# Tuning a minibinder against Killer suppression protein

The target is the bacterial Killer suppression protein: MDIIFKTKKFQKLCNSEVELIKKFGKTCARKIRARLDDLQAAETLEALRTLPGRCHGLKGDRKNQLSLDVEQPLRLIFEPSNLDIKRKNDGGLDWSSVNEIRVIGVEDTHD

The starting design is a 92-residue minibinder: SRAEEMLQEYAFEVKEEFRRILDEQGEEEAKEWLARELARMPPALSKHYNIRLELRDGELVPAPGSDEEASERFVRLAKRLLREYRRRKAAQ

Backbone model:
């Protein structure tokens, strides 16, 4: 999928292995990179259903955002950004229609 | 927002027509059509968005003076459709 970043700061961080390890530690940095690689290689968001990281939508006021596990308790947060997004009849996101995402950052969404 | 919803509905229609022109007339005509179509964006949308593309060395790019971020959304849409089309042609 096409990946864009919400902030240039986080984009630069992800593009520097040294800075990513410095901020998150070696294990978390490796998982962040693996998740970003999976997102880039996937043709649509649907492919993430069968990949590591338990990709799922967030709830409440964040229901348009998605989460991928990195190092507990941290999550990689992103959202669909393509112009041609489809909604299913029940209003849910059609994951097969998502082929571009905006990476928001790494957050603790638990607690 | 209502403006983003209208833009997405417009983009869906533009996508379907771009595919049709690709299949019938090829890549160059489809790119030229898209640049013309966005320049004629309905007033209900153009009052919210300054989205324009031009062809530079055969490639779609944001036009000078347009909203670059918003225009790039349509560039990315077009590039995905072109990749899809080229894959279908390579498989024939």
């Amino acid at each position: 999928m096409d990946i864009i970043f919400k902030t240039k700061k986080f984009q630069k961080l992800c593009n520097s292995e040294v800075e990513l390890i410095k901020k998150f530690g070696k294990t978390c940095a490796r998982k962040i990179r693996a998740r970003l690689d999976d997102l880039q290689a996937a043709e649509t968001l649907e492919a993430l259903r069968t990949l590591p990281g338990r990709c799922h939508g967030l709830k409440g006021d964040r229901k348009n955002q998605l989460s991928l596990d990195v190092e507990q308790p941290l999550r990689l947060i992103f959202e669909p950004s393509n112009l041609d997004i489809k909604r299913k009849n029940d209003g849910g996101l059609d994951w097969s229609s998502v082929n571009e995402i905006r990476v928001i950052g790494v957050e603790d969404t638990h607690d | 927002s209502r403006a983003e919803e209208m833009l997405q509905e417009y983009a869906f229609e533009v996508k379907e027509e771009f595919r049709r022109i690709l299949d019938e007339q090829g890549e160059e005509e489809a790119k030229e059509w898209l640049a013309r179509e966005l320049a004629r964006m309905p007033p209900a949308l153009s009052k919210h968005y300054n989205i324009r593309l031009e062809l530079r060395d055969g490639e779609l790019v944001p036009a000078p003076g347009s909203d670059e971020e918003a225009s790039e959304r349509f560039v990315r849409l077009a590039k995905r459709l072109l990749r899809e089309y080229r894959r279908r042609k390579a498989a024939q």

The site on the target combines strand residues Asp2, Ile4, Glu100 and Arg102 with loop residues Ser81 through Lys86 and Asn99. The binder faces it with helices 1 and 4. Every structure and binding outcome here comes from computation, and none has been measured. Each mutant is built on the best design so far, the current lead, and compared with it.

1. Problem: Binder Arg73, in helix 4, hydrogen-bonds to the backbone of target Ser81 and rests against target Leu83. What does R73F do to predicted affinity? Solution: It lowers it sharply, and no reliable complex emerges. Phenylalanine cannot donate that hydrogen bond, which probably contributes to the loss.

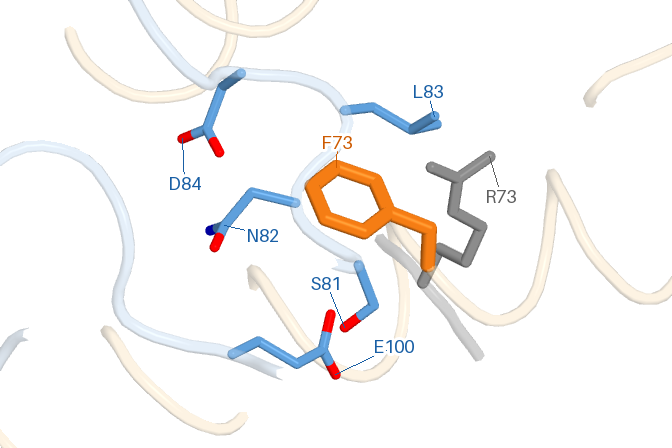
R73F is shown with target Ser81 to Asp84 and Glu100, with the old side chain gray, the new one orange and target residues blue. Throughout, dashed lines are the polar contacts of just the one model drawn; the text follows the consensus of the predictions, so the two can differ.

2. Problem: Binder Phe74, in helix 4, lies against target Leu83. Does F74M raise predicted binding? Solution: It doesn't; binding is about flat, so Phe74 stays. Methionine also meets Leu83, and binder Glu69 gains a salt bridge to target Arg102. Either hydrophobic side chain seems adequate here.

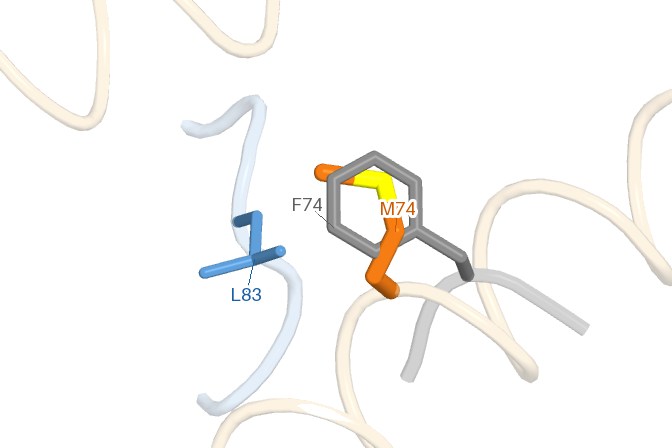
F74M is shown beside target Leu83.

3. Problem: Binder Leu7 contacts target Leu83 from helix 1. Should the L7N mutant bind worse than the current lead? Solution: Yes, it is predicted to bind worse. Its placement is uncertain, but polar asparagine is probably a poor partner for a greasy leucine.

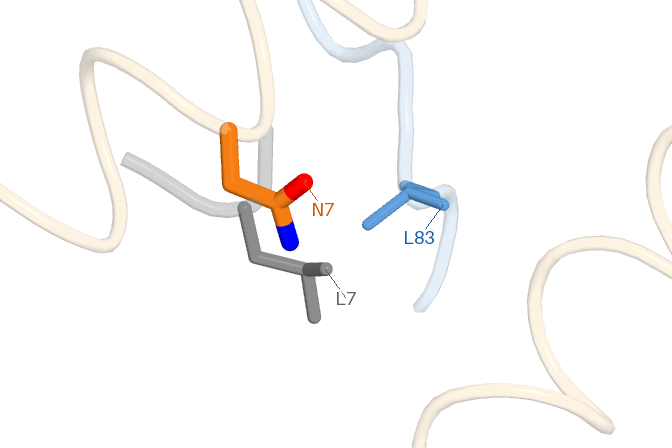
L7N is shown beside target Leu83.

4. Problem: Binder Arg76, in helix 4, leans on target Ile4 and Glu100, forming a salt bridge with the latter. What does R76E do to predicted affinity? Solution: It lowers it greatly, leaving no dependable binding geometry. The charge reversal likely turns attraction to Glu100 into repulsion.

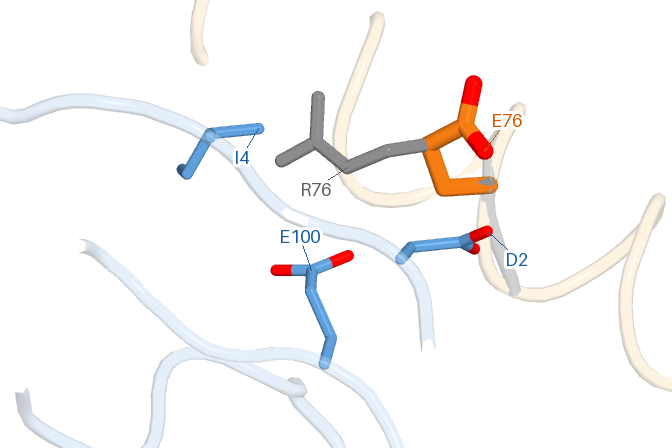
R76E is overlaid on the earlier design's pose, with target Asp2, Ile4 and Glu100.

5. Problem: R76K replaces the same arginine, beside target Ile4 and Glu100, with another positive residue. Does it raise predicted binding? Solution: It doesn't; it lowers it, though less than glutamate does. The complex is again uncertain. Charge alone seems insufficient, so arginine's reach and broad, flat tip may matter too.

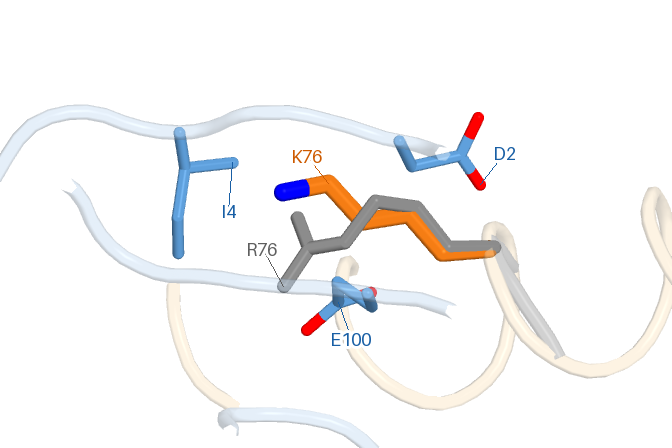
R76K is overlaid on the earlier design's pose, with target Asp2, Ile4 and Glu100.

6. Problem: Binder Lys15, in helix 1, forms a salt bridge with target Asp84. In helix 4, Arg83 pairs with target Asp2, while Arg87 has no lasting target contact. Should the mutant with K15N, R83Y and R87Y bind worse? Solution: Yes, far worse in the prediction, with no trustworthy placement. Removing positive charges near an acidic surface is a plausible cause, though no substitution is isolated.

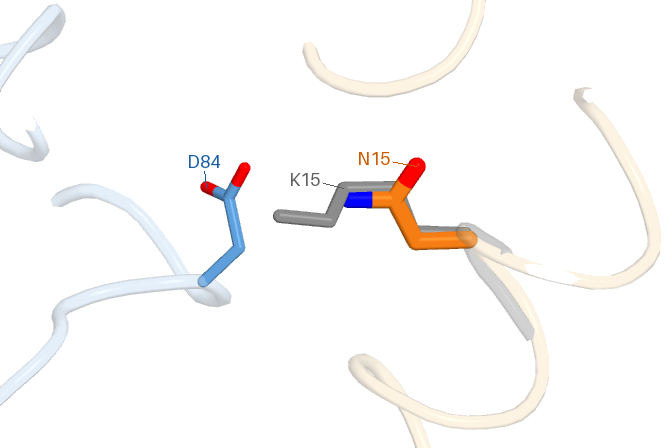
K15N is overlaid on the earlier design's pose, with target Asp84.

7. Problem: Binder Leu77, in helix 4, only grazes target Asp84. What does L77D do to predicted affinity? Solution: It lowers it steeply, and the binder finds no clear position. The new aspartate may repel Asp84, and losing leucine may also weaken the binder's own packing.

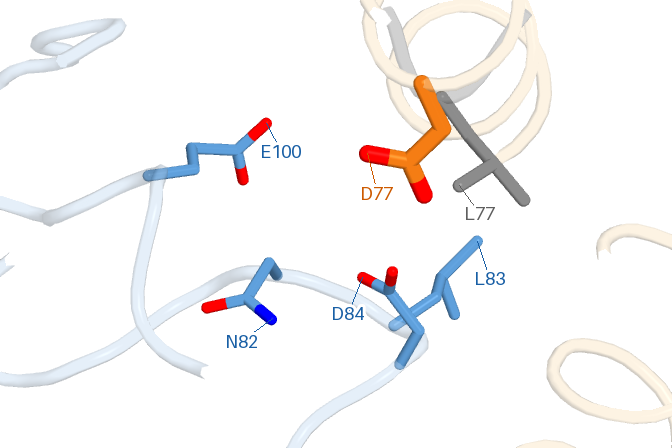
L77D is overlaid on the earlier design's pose, with target Asn82, Leu83, Asp84 and Glu100.

8. Problem: F74L, R76Y and L77P change helix 4 where it meets target Leu83, Ile4 and Glu100 and brushes Asp84. Do they raise predicted binding? Solution: They don't; they lower it drastically, with no reliable complex. Proline may distort the helix and tyrosine cannot form the salt bridge, but the effects cannot be separated.

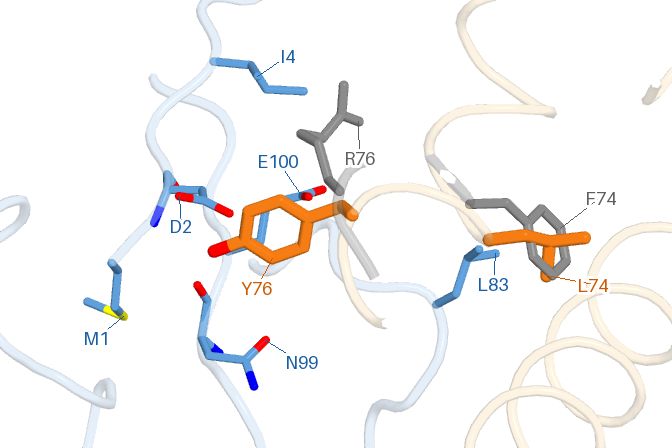
R76Y and F74L are overlaid on the earlier design's pose, with target residues including Ile4, Leu83 and Glu100.

9. Problem: Binder Ser46, in helix 3, has no persistent contact with the target. Should the S46R mutant bind worse than the current lead, still the starting design? Solution: No, it is predicted to bind better, and S46R is carried forward. Arg46 makes no persistent contact either, and binder Arg80 loses its salt bridge to target Asp84. The contacts do not explain the gain.

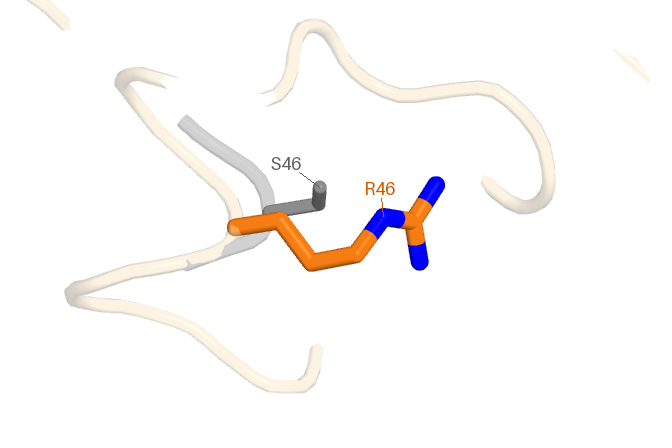
S46R is shown with no target residue close enough to draw.

10. Problem: In the current lead, Phe12 of helix 1 just brushes target Lys86. What does F12Q do to predicted affinity? Solution: It raises it, and F12Q is kept. Gln12 sits against target Asp84 and hydrogen-bonds to the backbone of Asp84 and Ile85. An amide probably suits this loop's polar backbone better than an aromatic ring does.

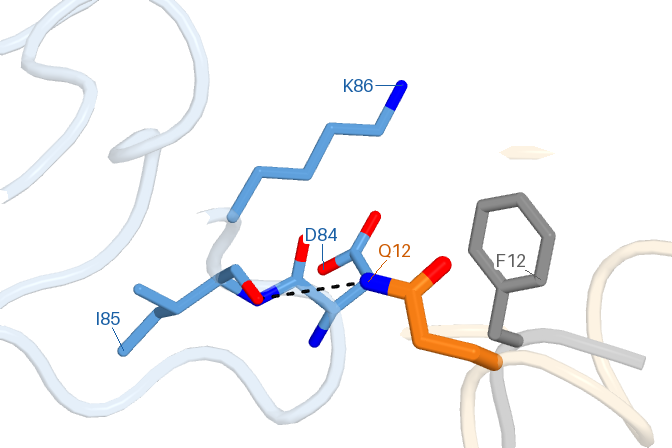
F12Q is shown with target Asp84, Ile85 and Lys86.

11. Problem: Binder Ala70, Ser71 and Tyr85, all in helix 4, make no consistent target contact. Do A70Q, S71A and Y85W together raise predicted binding? Solution: They do, and all three join the current lead. The new residues make no consistent contact either, so the interface offers no explanation. A steadier binder fold is possible, but no single substitution can take the credit.

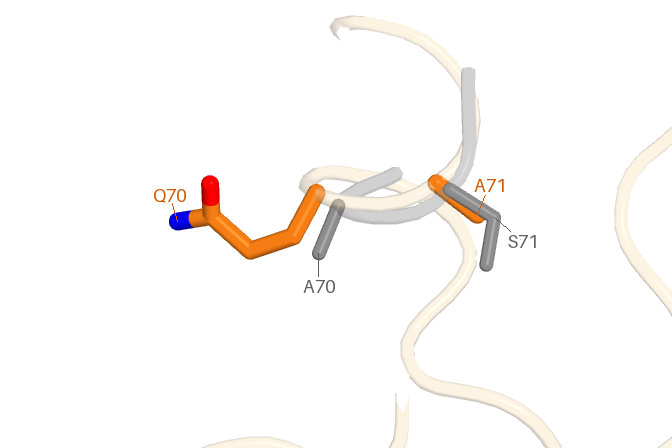
A70Q and S71A are shown with no target residue close enough to draw.

12. Problem: Binder Gln12 hydrogen-bonds to the backbone of target Asp84, binder Arg73 engages target Ser81 and Leu83, and Arg36 of helix 2 has no regular target partner. Should the mutant with Q12R, R36K and R73W bind worse? Solution: Yes, predicted binding is far worse. Arg12 touches target Asp84 and Lys86 and bonds to the Ile85 backbone, while Lys36 stays unengaged. Trp73 lies along target Asn82 to Asp84 without the Ser81 bond, and binder Arg80 lets go of target Asn99 and Glu100. These polar losses may outweigh the added packing.

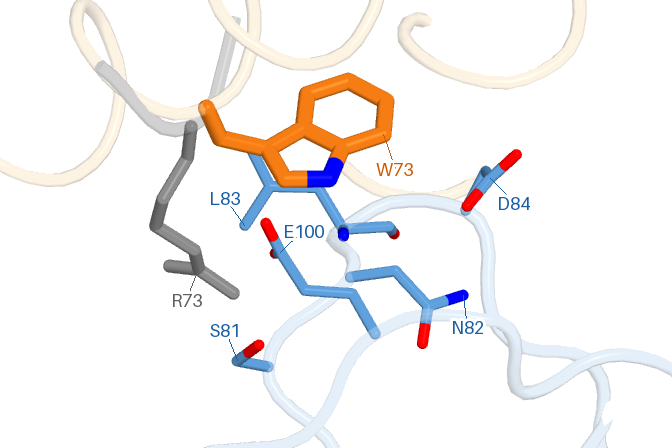
R73W is shown with target Ser81 to Asp84 and Glu100.

13. Problem: Binder Gln12 and Arg73 hold the target loop as before, and Glu69 of helix 4 skims target Arg102. Do Q12R, E69Y and R73K raise predicted binding? Solution: They don't; they lower it greatly. Lys73 keeps the Ser81 and Leu83 contacts, Tyr69 grazes target Ile4, Ser81 and Arg102, and Arg12 again bonds to the Ile85 backbone. The contacts give no clear cause. Q12R, shared with the previous mutant, is a suspect but is not tested alone.

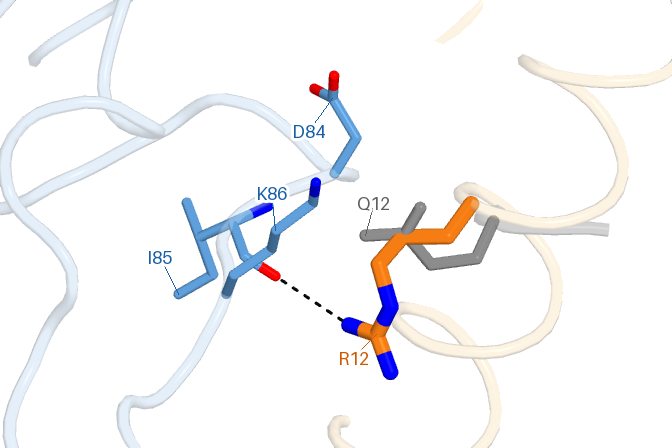
Q12R is shown with target Asp84, Ile85 and Lys86.

14. Problem: Binder Arg80, in helix 4, forms salt bridges with target Asp2 and Glu100 and hydrogen-bonds to Asn99. What does R80N do to predicted affinity? Solution: It lowers it sharply. Asn80 scarcely reaches Asn99 and Glu100, binder Gln12 loses its bond to target Asp84, and binder Lys15 sits near the like charge of target Lys86. A short, neutral side chain apparently cannot link these acidic residues.

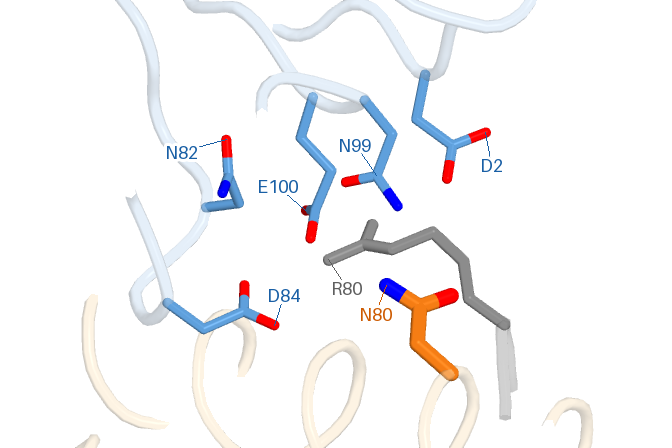
R80N is shown with target Asp2, Asn82, Asp84, Asn99 and Glu100.

15. Problem: Binder Glu69 lightly touches target Arg102, Arg73 holds target Ser81 and Leu83, and Leu77 now rests on target Asp84. Should the mutant with E69M, R73S and L77Y bind worse? Solution: Yes, it is expected to bind far worse, and its placement is unresolved. Serine is probably too short to reach Ser81, and tyrosine may crowd the loop, though the blame cannot be divided.

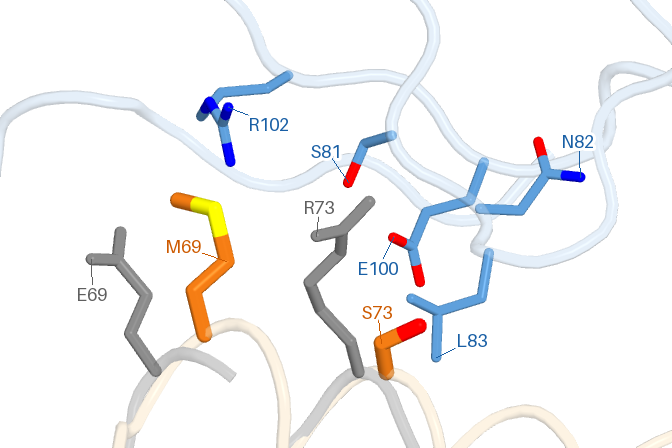
R73S and E69M are overlaid on the earlier design's pose, with target Ser81 to Leu83, Glu100 and Arg102.

16. Problem: Binder Leu82, in helix 4, has no sustained target contact. Does L82V raise predicted binding? Solution: It doesn't; binding is essentially flat, so Leu82 stays. Valine does not engage the target either, which probably explains why the swap matters little.

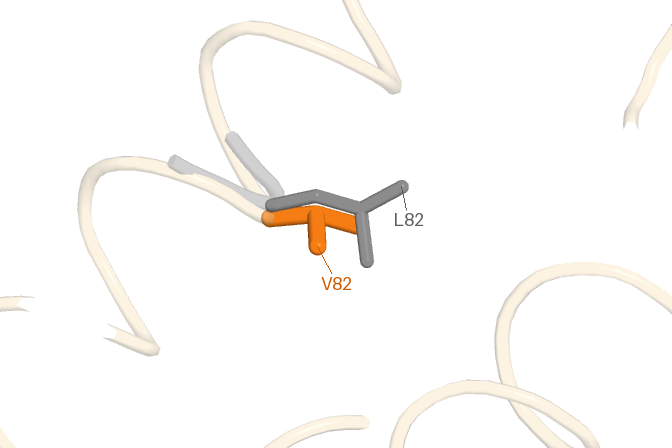
L82V is shown with no target residue close enough to draw.

The best design carries S46R, F12Q, A70Q, S71A and Y85W. It has a confidently modelled interface and is predicted to bind far better than the start: SRAEEMLQEYAQEVKEEFRRILDEQGEEEAKEWLARELARMPPALRKHYNIRLELRDGELVPAPGSDEEQAERFVRLAKRLLREWRRRKAAQ

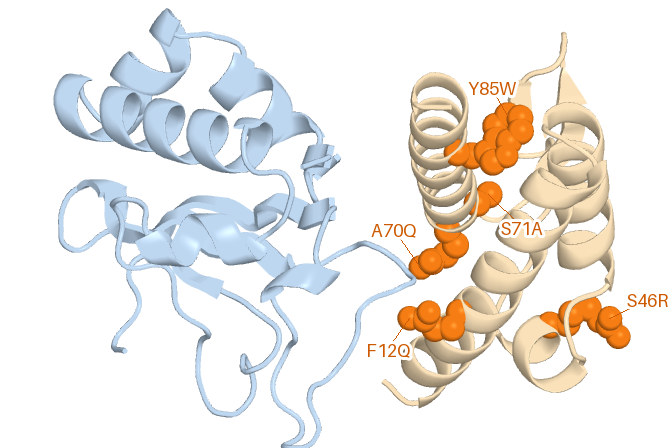
The final complex is shown with the target pale blue, the binder pale orange and side chains that differ from the start as orange spheres.

For this target, the predictions favor a hydrophobic cradle around its Leu83, supplied by binder Leu7, Ala11 and Phe74, with methionine tolerated at 74. They also favor long, positive side chains facing its acidic residues: binder Arg76 at target Glu100, and binder Arg80 at target Asp2 and Glu100. Binder Lys15 and Leu77 meet target Asp84. Along the loop, the preference is for hydrogen bonds to the target's backbone, from binder Gln12 to Asp84 and from binder Arg73 to Ser81. Positions without direct contacts are also worth exploring.

The predictions argue against asparagine at binder position 7 or 80, acidic residues at 76 or 77, and phenylalanine at 73. Even the conservative swap to lysine at 76 costs predicted affinity, so arginine is the favored choice there.